Target, a bacterial SDR family oxidoreductase: MFGLVNNAGANDGIGLENGTPERFMESLQQNLLHYYALAQFALPLLKVSVGAIVNISSKVAMTGQGGTSAYAAAKGAQLALTREWAAELLPYGIRVNAVVPAEVMTPLYQTWLNTVGDPEKELSRIKSRIPLGHRMTTVEEIGALAAFLLSPTMSGHTTGQHLSADGGYVHLDRALT

Starting design, a 78-residue minibinder: GKTYKLRSKDYKLNDDITIEVFLEDVTNHDSPGDTTWINNYYYVRNKKKGLEFLMSQDEDPSDLDDAYDSVKAFVLQI

The site centres on the target's N-terminal strand, Met1 to Asn7, which pairs through backbone hydrogen bonds with the binder's fourth strand. On one side of this shared sheet lies the target helix bearing His34, Leu38 and Phe41. On the other, the binder's helix and tail meet a helical stretch of the target from Val139 to Leu150, while a binder loop reaches target Thr106 and Leu108.

All structures and binding outcomes here are computed, and none comes from an experiment. Each step mutates the reference, the best design so far, and is compared with it. Mutations are always in the binder.

## Step 1: Gln57Glu

Q: What does Gln57Glu, at the end of the fourth strand, do to binding?

A: Predicted binding is about the same, so the reference stays. Gln57 only grazes target Asn7 and Ala8. With glutamate, both this residue and binder Ser56 form backbone hydrogen bonds to Asn7, and binder Lys2 bonds to target Gln29, but these additions bring no clear benefit.

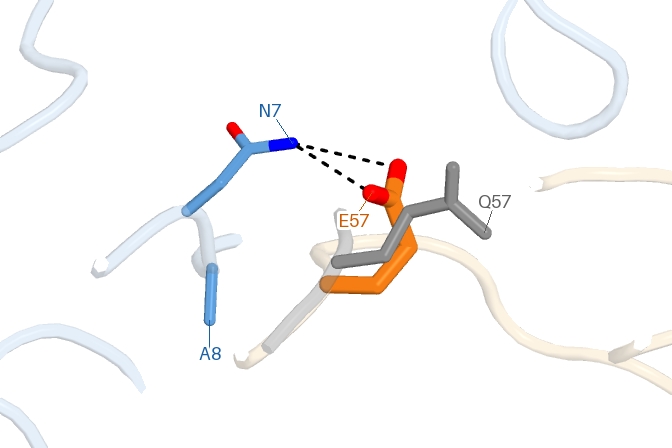
Gln57Glu, with the old side chain in gray, the new one in orange, and target Asn7 and Ala8 in blue. Only one of the repeated predictions is pictured each time, with dashes for its possible hydrogen bonds; the text counts only contacts that most of the models share.

## Step 2: Leu51Arg

Q: How does the complex respond to Leu51Arg, near the start of that strand?

A: The mutation is predicted to destabilize it greatly and is dropped. Leu51 rests against target Met1, whereas the arginine variant cannot be placed reliably on the target. A charged side chain may suit this nonpolar neighbour poorly, though there is no dependable structure to check.

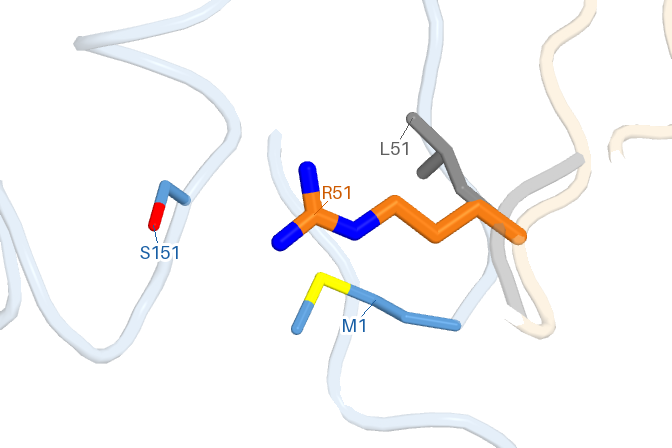
Leu51Arg beside target Met1 and Ser151.

## Step 3: Gln57Tyr/Asp60Gln

Q: What follows from Gln57Tyr/Asp60Gln, which adds a ring to the strand and removes a charge from the next loop?

A: The pair is predicted to improve binding, and this variant becomes the reference. Tyr57 brushes target Asn7 and Val139, where glutamine brushes Asn7 and Ala8. Asp60 has a marginal contact with target Leu108, and Gln60 has no consistent partner. These contacts do not explain the gain, and neither mutation can be credited alone.

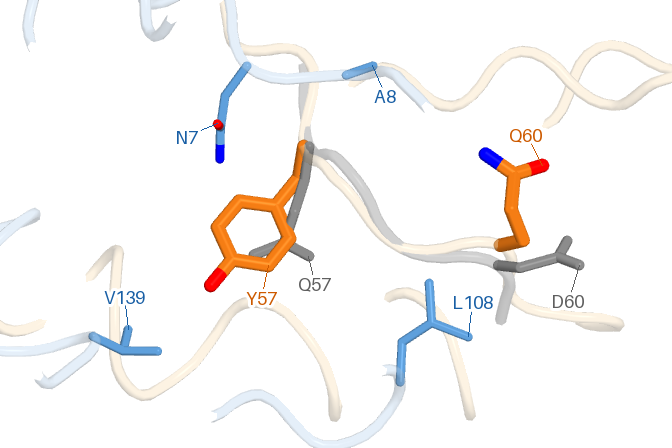
Gln57Tyr/Asp60Gln with target Asn7, Ala8, Leu108 and Val139.

## Step 4: Gly50Tyr/Ile78Leu

Q: How does Gly50Tyr/Ile78Leu, in the fourth strand and at the C-terminus, fare?

A: It gives a far poorer predicted binder and is discarded. In the reference, Gly50 has no consistent contact, while Ile78 nestles against target Ala147 and Leu150. The variant has no trustworthy bound arrangement. Either the bulk of tyrosine or the different branching of leucine could be responsible.

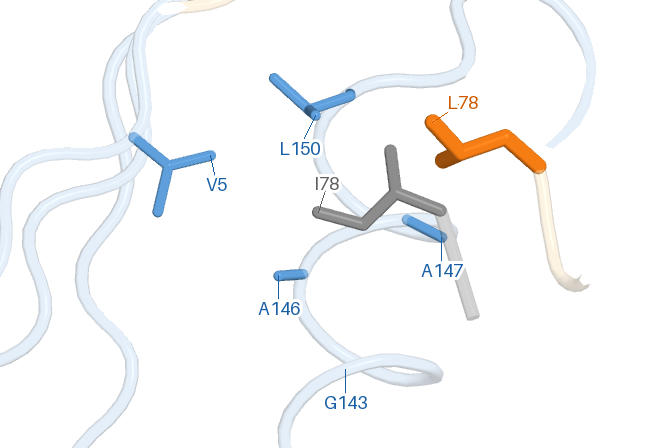
Ile78Leu among target Val5, Gly143, Ala146, Ala147 and Leu150.

## Step 5: Met55Phe/Tyr57Asn

Q: What happens with Met55Phe/Tyr57Asn, both in the pairing strand?

A: The modelled interaction gets much weaker, and neither mutation is kept. Phe55 meets target Val5 as methionine does, and Asn57 sits more firmly against target Asn7 than tyrosine. However, binder Phe53 loses Val5, and binder Ser56 and Asp58 lose contacts with Asn7. The rigid ring may displace its neighbours, but its effect is not isolated.

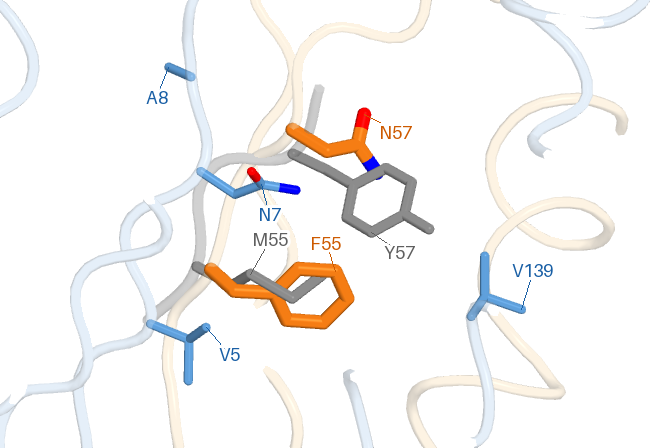
Met55Phe/Tyr57Asn near target Val5, Asn7, Ala8 and Val139.

## Step 6: Glu52Phe

Q: Does Glu52Phe, exchanging an acid for an aromatic ring, alter affinity?

A: It is expected to reduce affinity, so glutamate stays. Phe52 keeps the backbone hydrogen bond to target Gly3 and adds one to Met1, while binder Phe74 gains contact with target Ala146. The contacts therefore leave the decline unexplained.

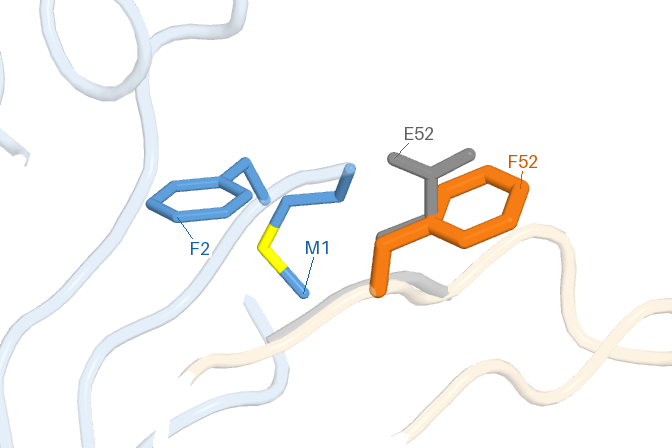
Glu52Phe next to target Met1 and Phe2.

## Step 7: Leu51Tyr/Phe53Glu

Q: What is the effect of Leu51Tyr/Phe53Glu, on one face of the pairing strand?

A: The pair is predicted to impair binding severely and is set aside. Tyr51 lies against target Met1, which Leu51 does not consistently reach in this reference. Phe53 covers target Gly3 and Val5, but Glu53 keeps only Gly3. Placing a charge on this nonpolar patch is a plausible cause, although tyrosine may contribute.

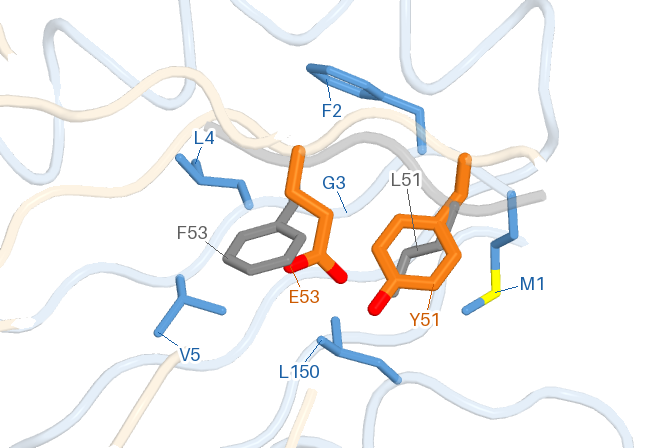
Leu51Tyr/Phe53Glu along target Met1 to Val5, with Leu150.

## Step 8: Lys2Ser/Glu59Tyr

Q: How does Lys2Ser/Glu59Tyr, in the first strand and the loop after the fourth, compare?

A: Expected affinity is essentially unchanged, and the reference stands. Ser2 gives up lysine's faint contact with target Gln29. Tyr59 retains target Pro107 but lacks glutamate's packing against Leu108 and its hydrogen bond to that backbone. These peripheral contacts seem dispensable, unless the mutations offset each other.

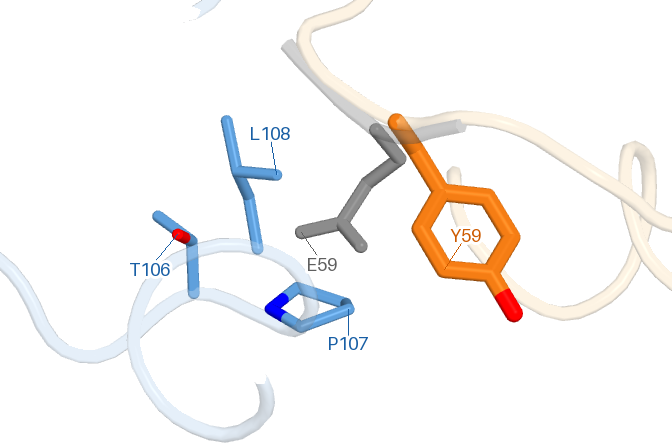
Glu59Tyr by target Thr106, Pro107 and Leu108.

## Step 9: Glu52Ile

Q: What does Glu52Ile, which puts a beta-branched residue in the strand, do?

A: It is predicted to destabilize the complex substantially and is rejected. The backbone at position 52 bonds to target Phe2 instead of Gly3, and binder Leu54 and Ser56 lose their backbone bonds to target Gly3 and Val5, respectively. Isoleucine generally suits strands, yet here the pairing appears to slip out of alignment.

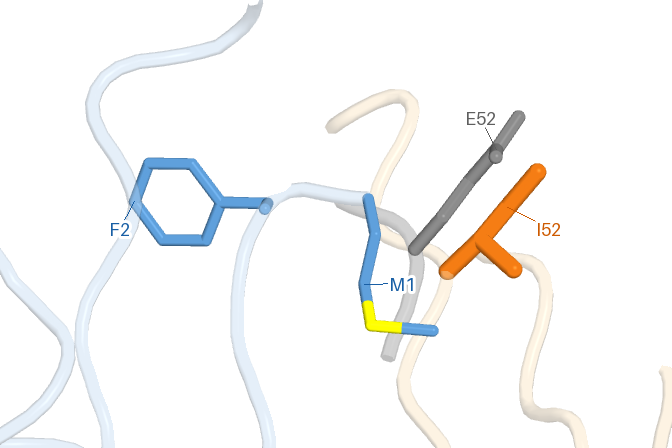
Glu52Ile alongside target Met1 and Phe2.

## Step 10: Phe53Leu

Q: What comes of Phe53Leu, a smaller side chain that is still nonpolar?

A: The modelled interaction gets stronger, and Leu53 enters the reference. Phenylalanine contacts target Gly3 and Val5, and leucine reaches Leu4 and Leu150 as well. Elsewhere, binder Ser56 gains a hydrogen bond to target Asn6, and binder Phe74 meets target Ala146. Leucine probably fits between the target's strand and helix better than a flat ring.

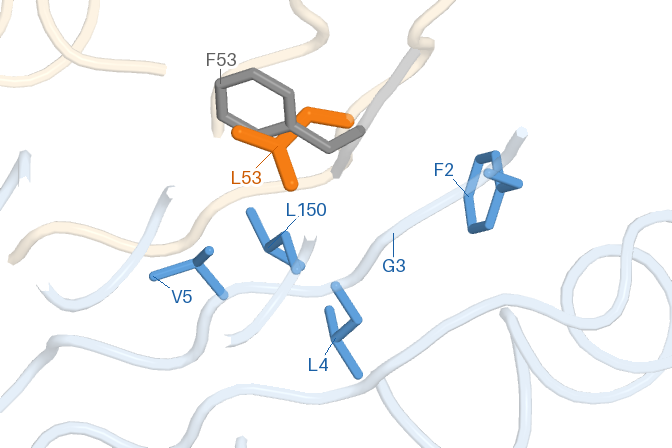
Phe53Leu with target Phe2, Gly3, Leu4, Val5 and Leu150.

## Step 11: Tyr57Ser

Q: How does Tyr57Ser, trading a large side chain for a small one, affect binding?

A: Predicted binding holds level, and tyrosine remains. Tyr57 leans on target Asn7, whereas serine only skims Asn7 and Ala8. New contacts elsewhere, including binder Trp37 with target Ala10, may compensate, or the ring may simply contribute little.

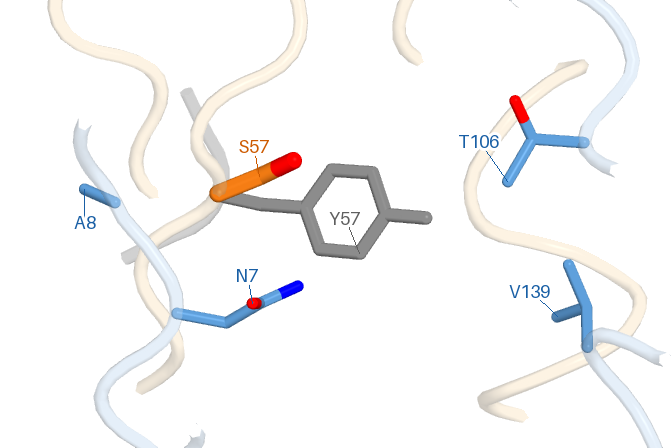
Tyr57Ser near target Asn7, Ala8, Thr106 and Val139.

## Step 12: Ile78Val

Q: What happens when Ile78Val shortens the last residue by one carbon?

A: The variant is a comparable predicted binder and does not replace the reference. Valine touches target Ala146, Ala147 and Leu150 just as isoleucine does, suggesting that either beta-branched side chain can cover this nonpolar patch.

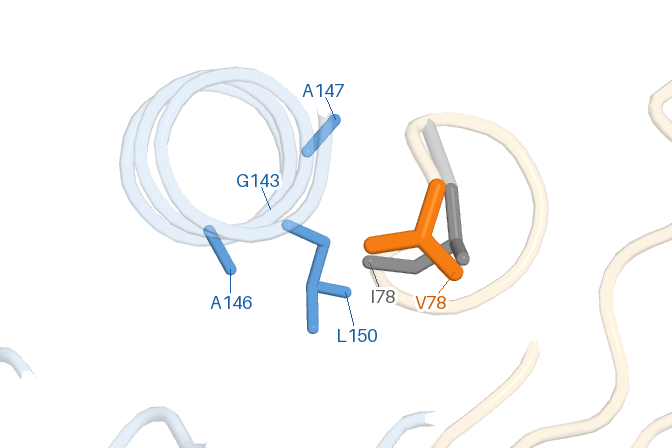
Ile78Val beside target Gly143, Ala146, Ala147 and Leu150.

## Step 13: Glu52Ile with Leu53

Q: How does Glu52Ile fare now that its neighbour is leucine?

A: It is predicted to impair binding, though less severely than before, and is again dropped. This time Ile52 preserves glutamate's backbone bonds to target Met1 and Gly3 and adds packing against Phe2. Disturbed pairing thus cannot be the whole explanation at this position, and the contacts offer no other.

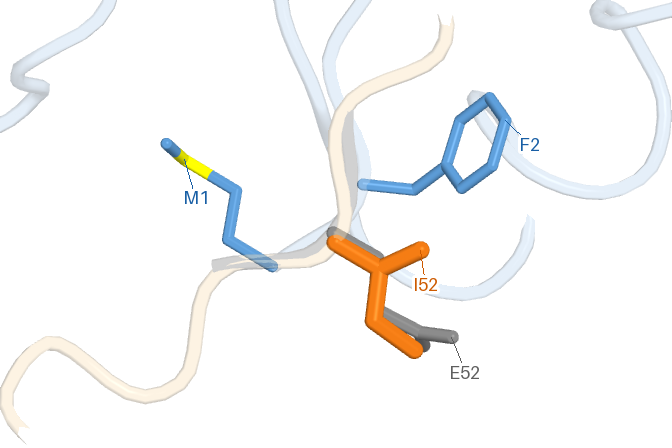
Glu52Ile with target Met1 and Phe2.

## Step 14: Trp37Thr/Tyr57Gln

Q: What results from Trp37Thr/Tyr57Gln, which removes rings from the third and fourth strands?

A: The modelled interaction is about as strong as before, so the reference is retained. Tryptophan and threonine both just graze target Gln30, and Gln57 exchanges tyrosine's packing against target Asn7 for light contact with Asn7 and Ala8. Neither ring appears essential in this background.

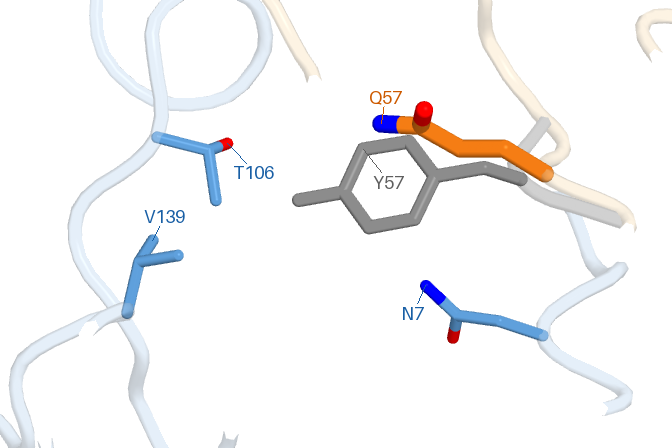
Tyr57Gln by target Asn7, Thr106 and Val139.

## Step 15: Phe74Trp

Q: What does Phe74Trp, enlarging a ring on the binder's helix, do to affinity?

A: The mutation is expected to reduce affinity and is not kept. Phe74 sits among target Val5, Ile142, Gly143 and Ala146. Tryptophan keeps these and adds Val139, while binder Ser56 loses its hydrogen bond to target Asn6. The larger ring may strain the fit despite touching more of the target.

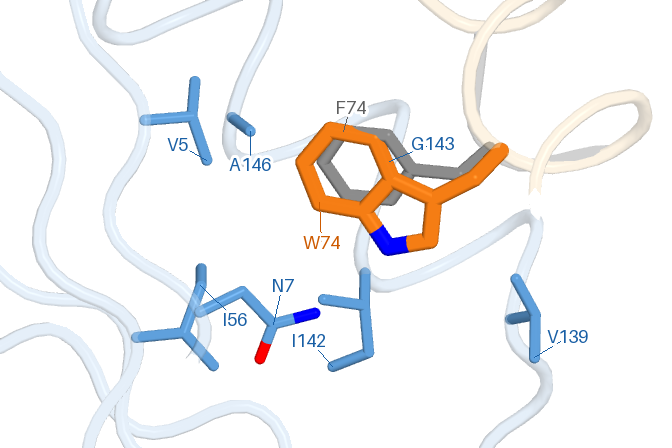
Phe74Trp among target residues including Val5, Val139, Ile142, Gly143 and Ala146.

## Step 16: Gly50Asp

Q: How does the complex take Gly50Asp, at the start of the pairing strand?

A: Its predicted stability hardly changes, and glycine stays. Both residues form a backbone hydrogen bond with target Met1. That bond needs no particular side chain, which may be why aspartate is tolerated.

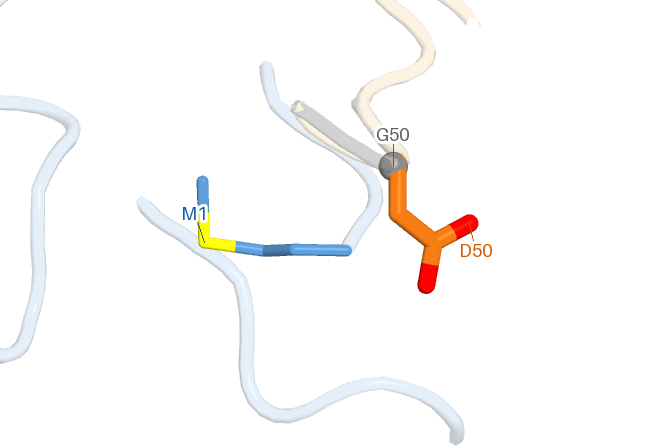
Gly50Asp next to target Met1.

## Step 17: Ser56Tyr

Q: What is the effect of Ser56Tyr, which carries a hydroxyl farther out from the strand?

A: It is predicted to stabilize the complex and joins the reference. Tyrosine keeps the backbone bonds to target Val5 and Asn7 but gives up serine's side-chain bonds to Asn6 and Asn7. In exchange, it lies against target Ala8, His34 and Leu38 and hydrogen-bonds to His34, which binder Asn39 now engages too. The gain probably comes from bridging to a helix that serine is too short to reach.

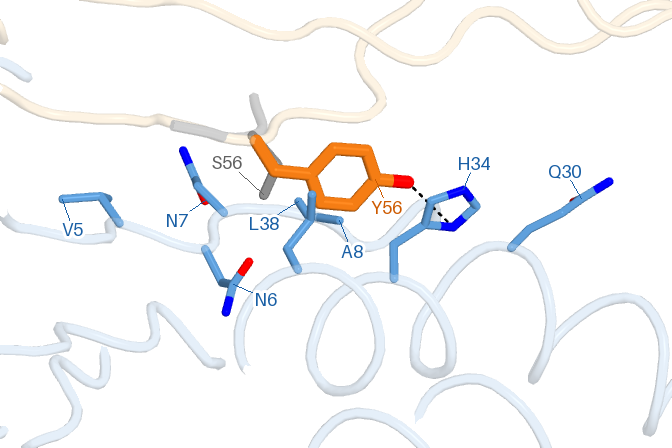
Ser56Tyr with target Val5 to Ala8, Gln30, His34 and Leu38.

## The resulting design

The best design overall carries Phe53Leu/Ser56Tyr/Gln57Tyr/Asp60Gln and is a far better predicted binder than the start.

Its sequence: GKTYKLRSKDYKLNDDITIEVFLEDVTNHDSPGDTTWINNYYYVRNKKKGLELLMYYDEQPSDLDDAYDSVKAFVLQI

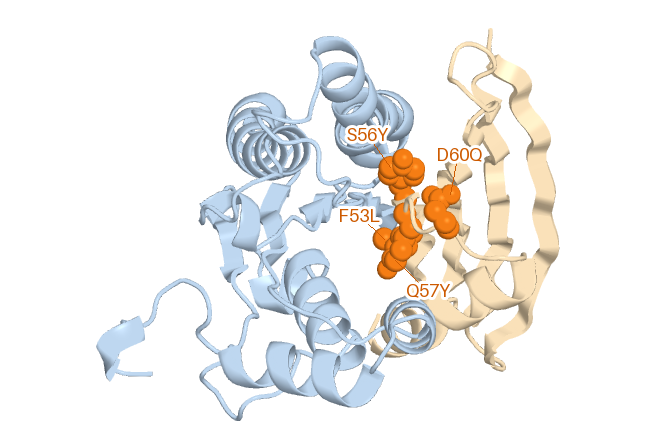
The final complex, with the target in pale blue, the binder in pale orange, and side chains that differ from the start as orange spheres.

## What this target wants

The predictions favor a binder strand whose backbone, at positions 50, 52, 54 and 56, pairs with target Met1, Gly3, Val5 and Asn7. Around it they favor well-fitted, largely nonpolar side chains: leucine over phenylalanine at 53, tyrosine at 56 to reach target His34 and Leu38, phenylalanine over tryptophan at 74, and isoleucine or valine at 78. Binder Leu51, Leu54 and Met55 supply further nonpolar contact along the target strand. Position 57 is more permissive, with tyrosine, serine, glutamine and glutamate each tolerated where tried.

The predictions disfavor arginine at 51 and the replacement of Glu52 by phenylalanine or isoleucine, even when backbone pairing survives. Gly50Tyr/Ile78Leu, Met55Phe/Tyr57Asn and Leu51Tyr/Phe53Glu are also strongly disfavored, though only as pairs. Added contacts alone are an unreliable guide, and the modelled interface seems to reward side chains that match the available space while leaving the strand pairing intact.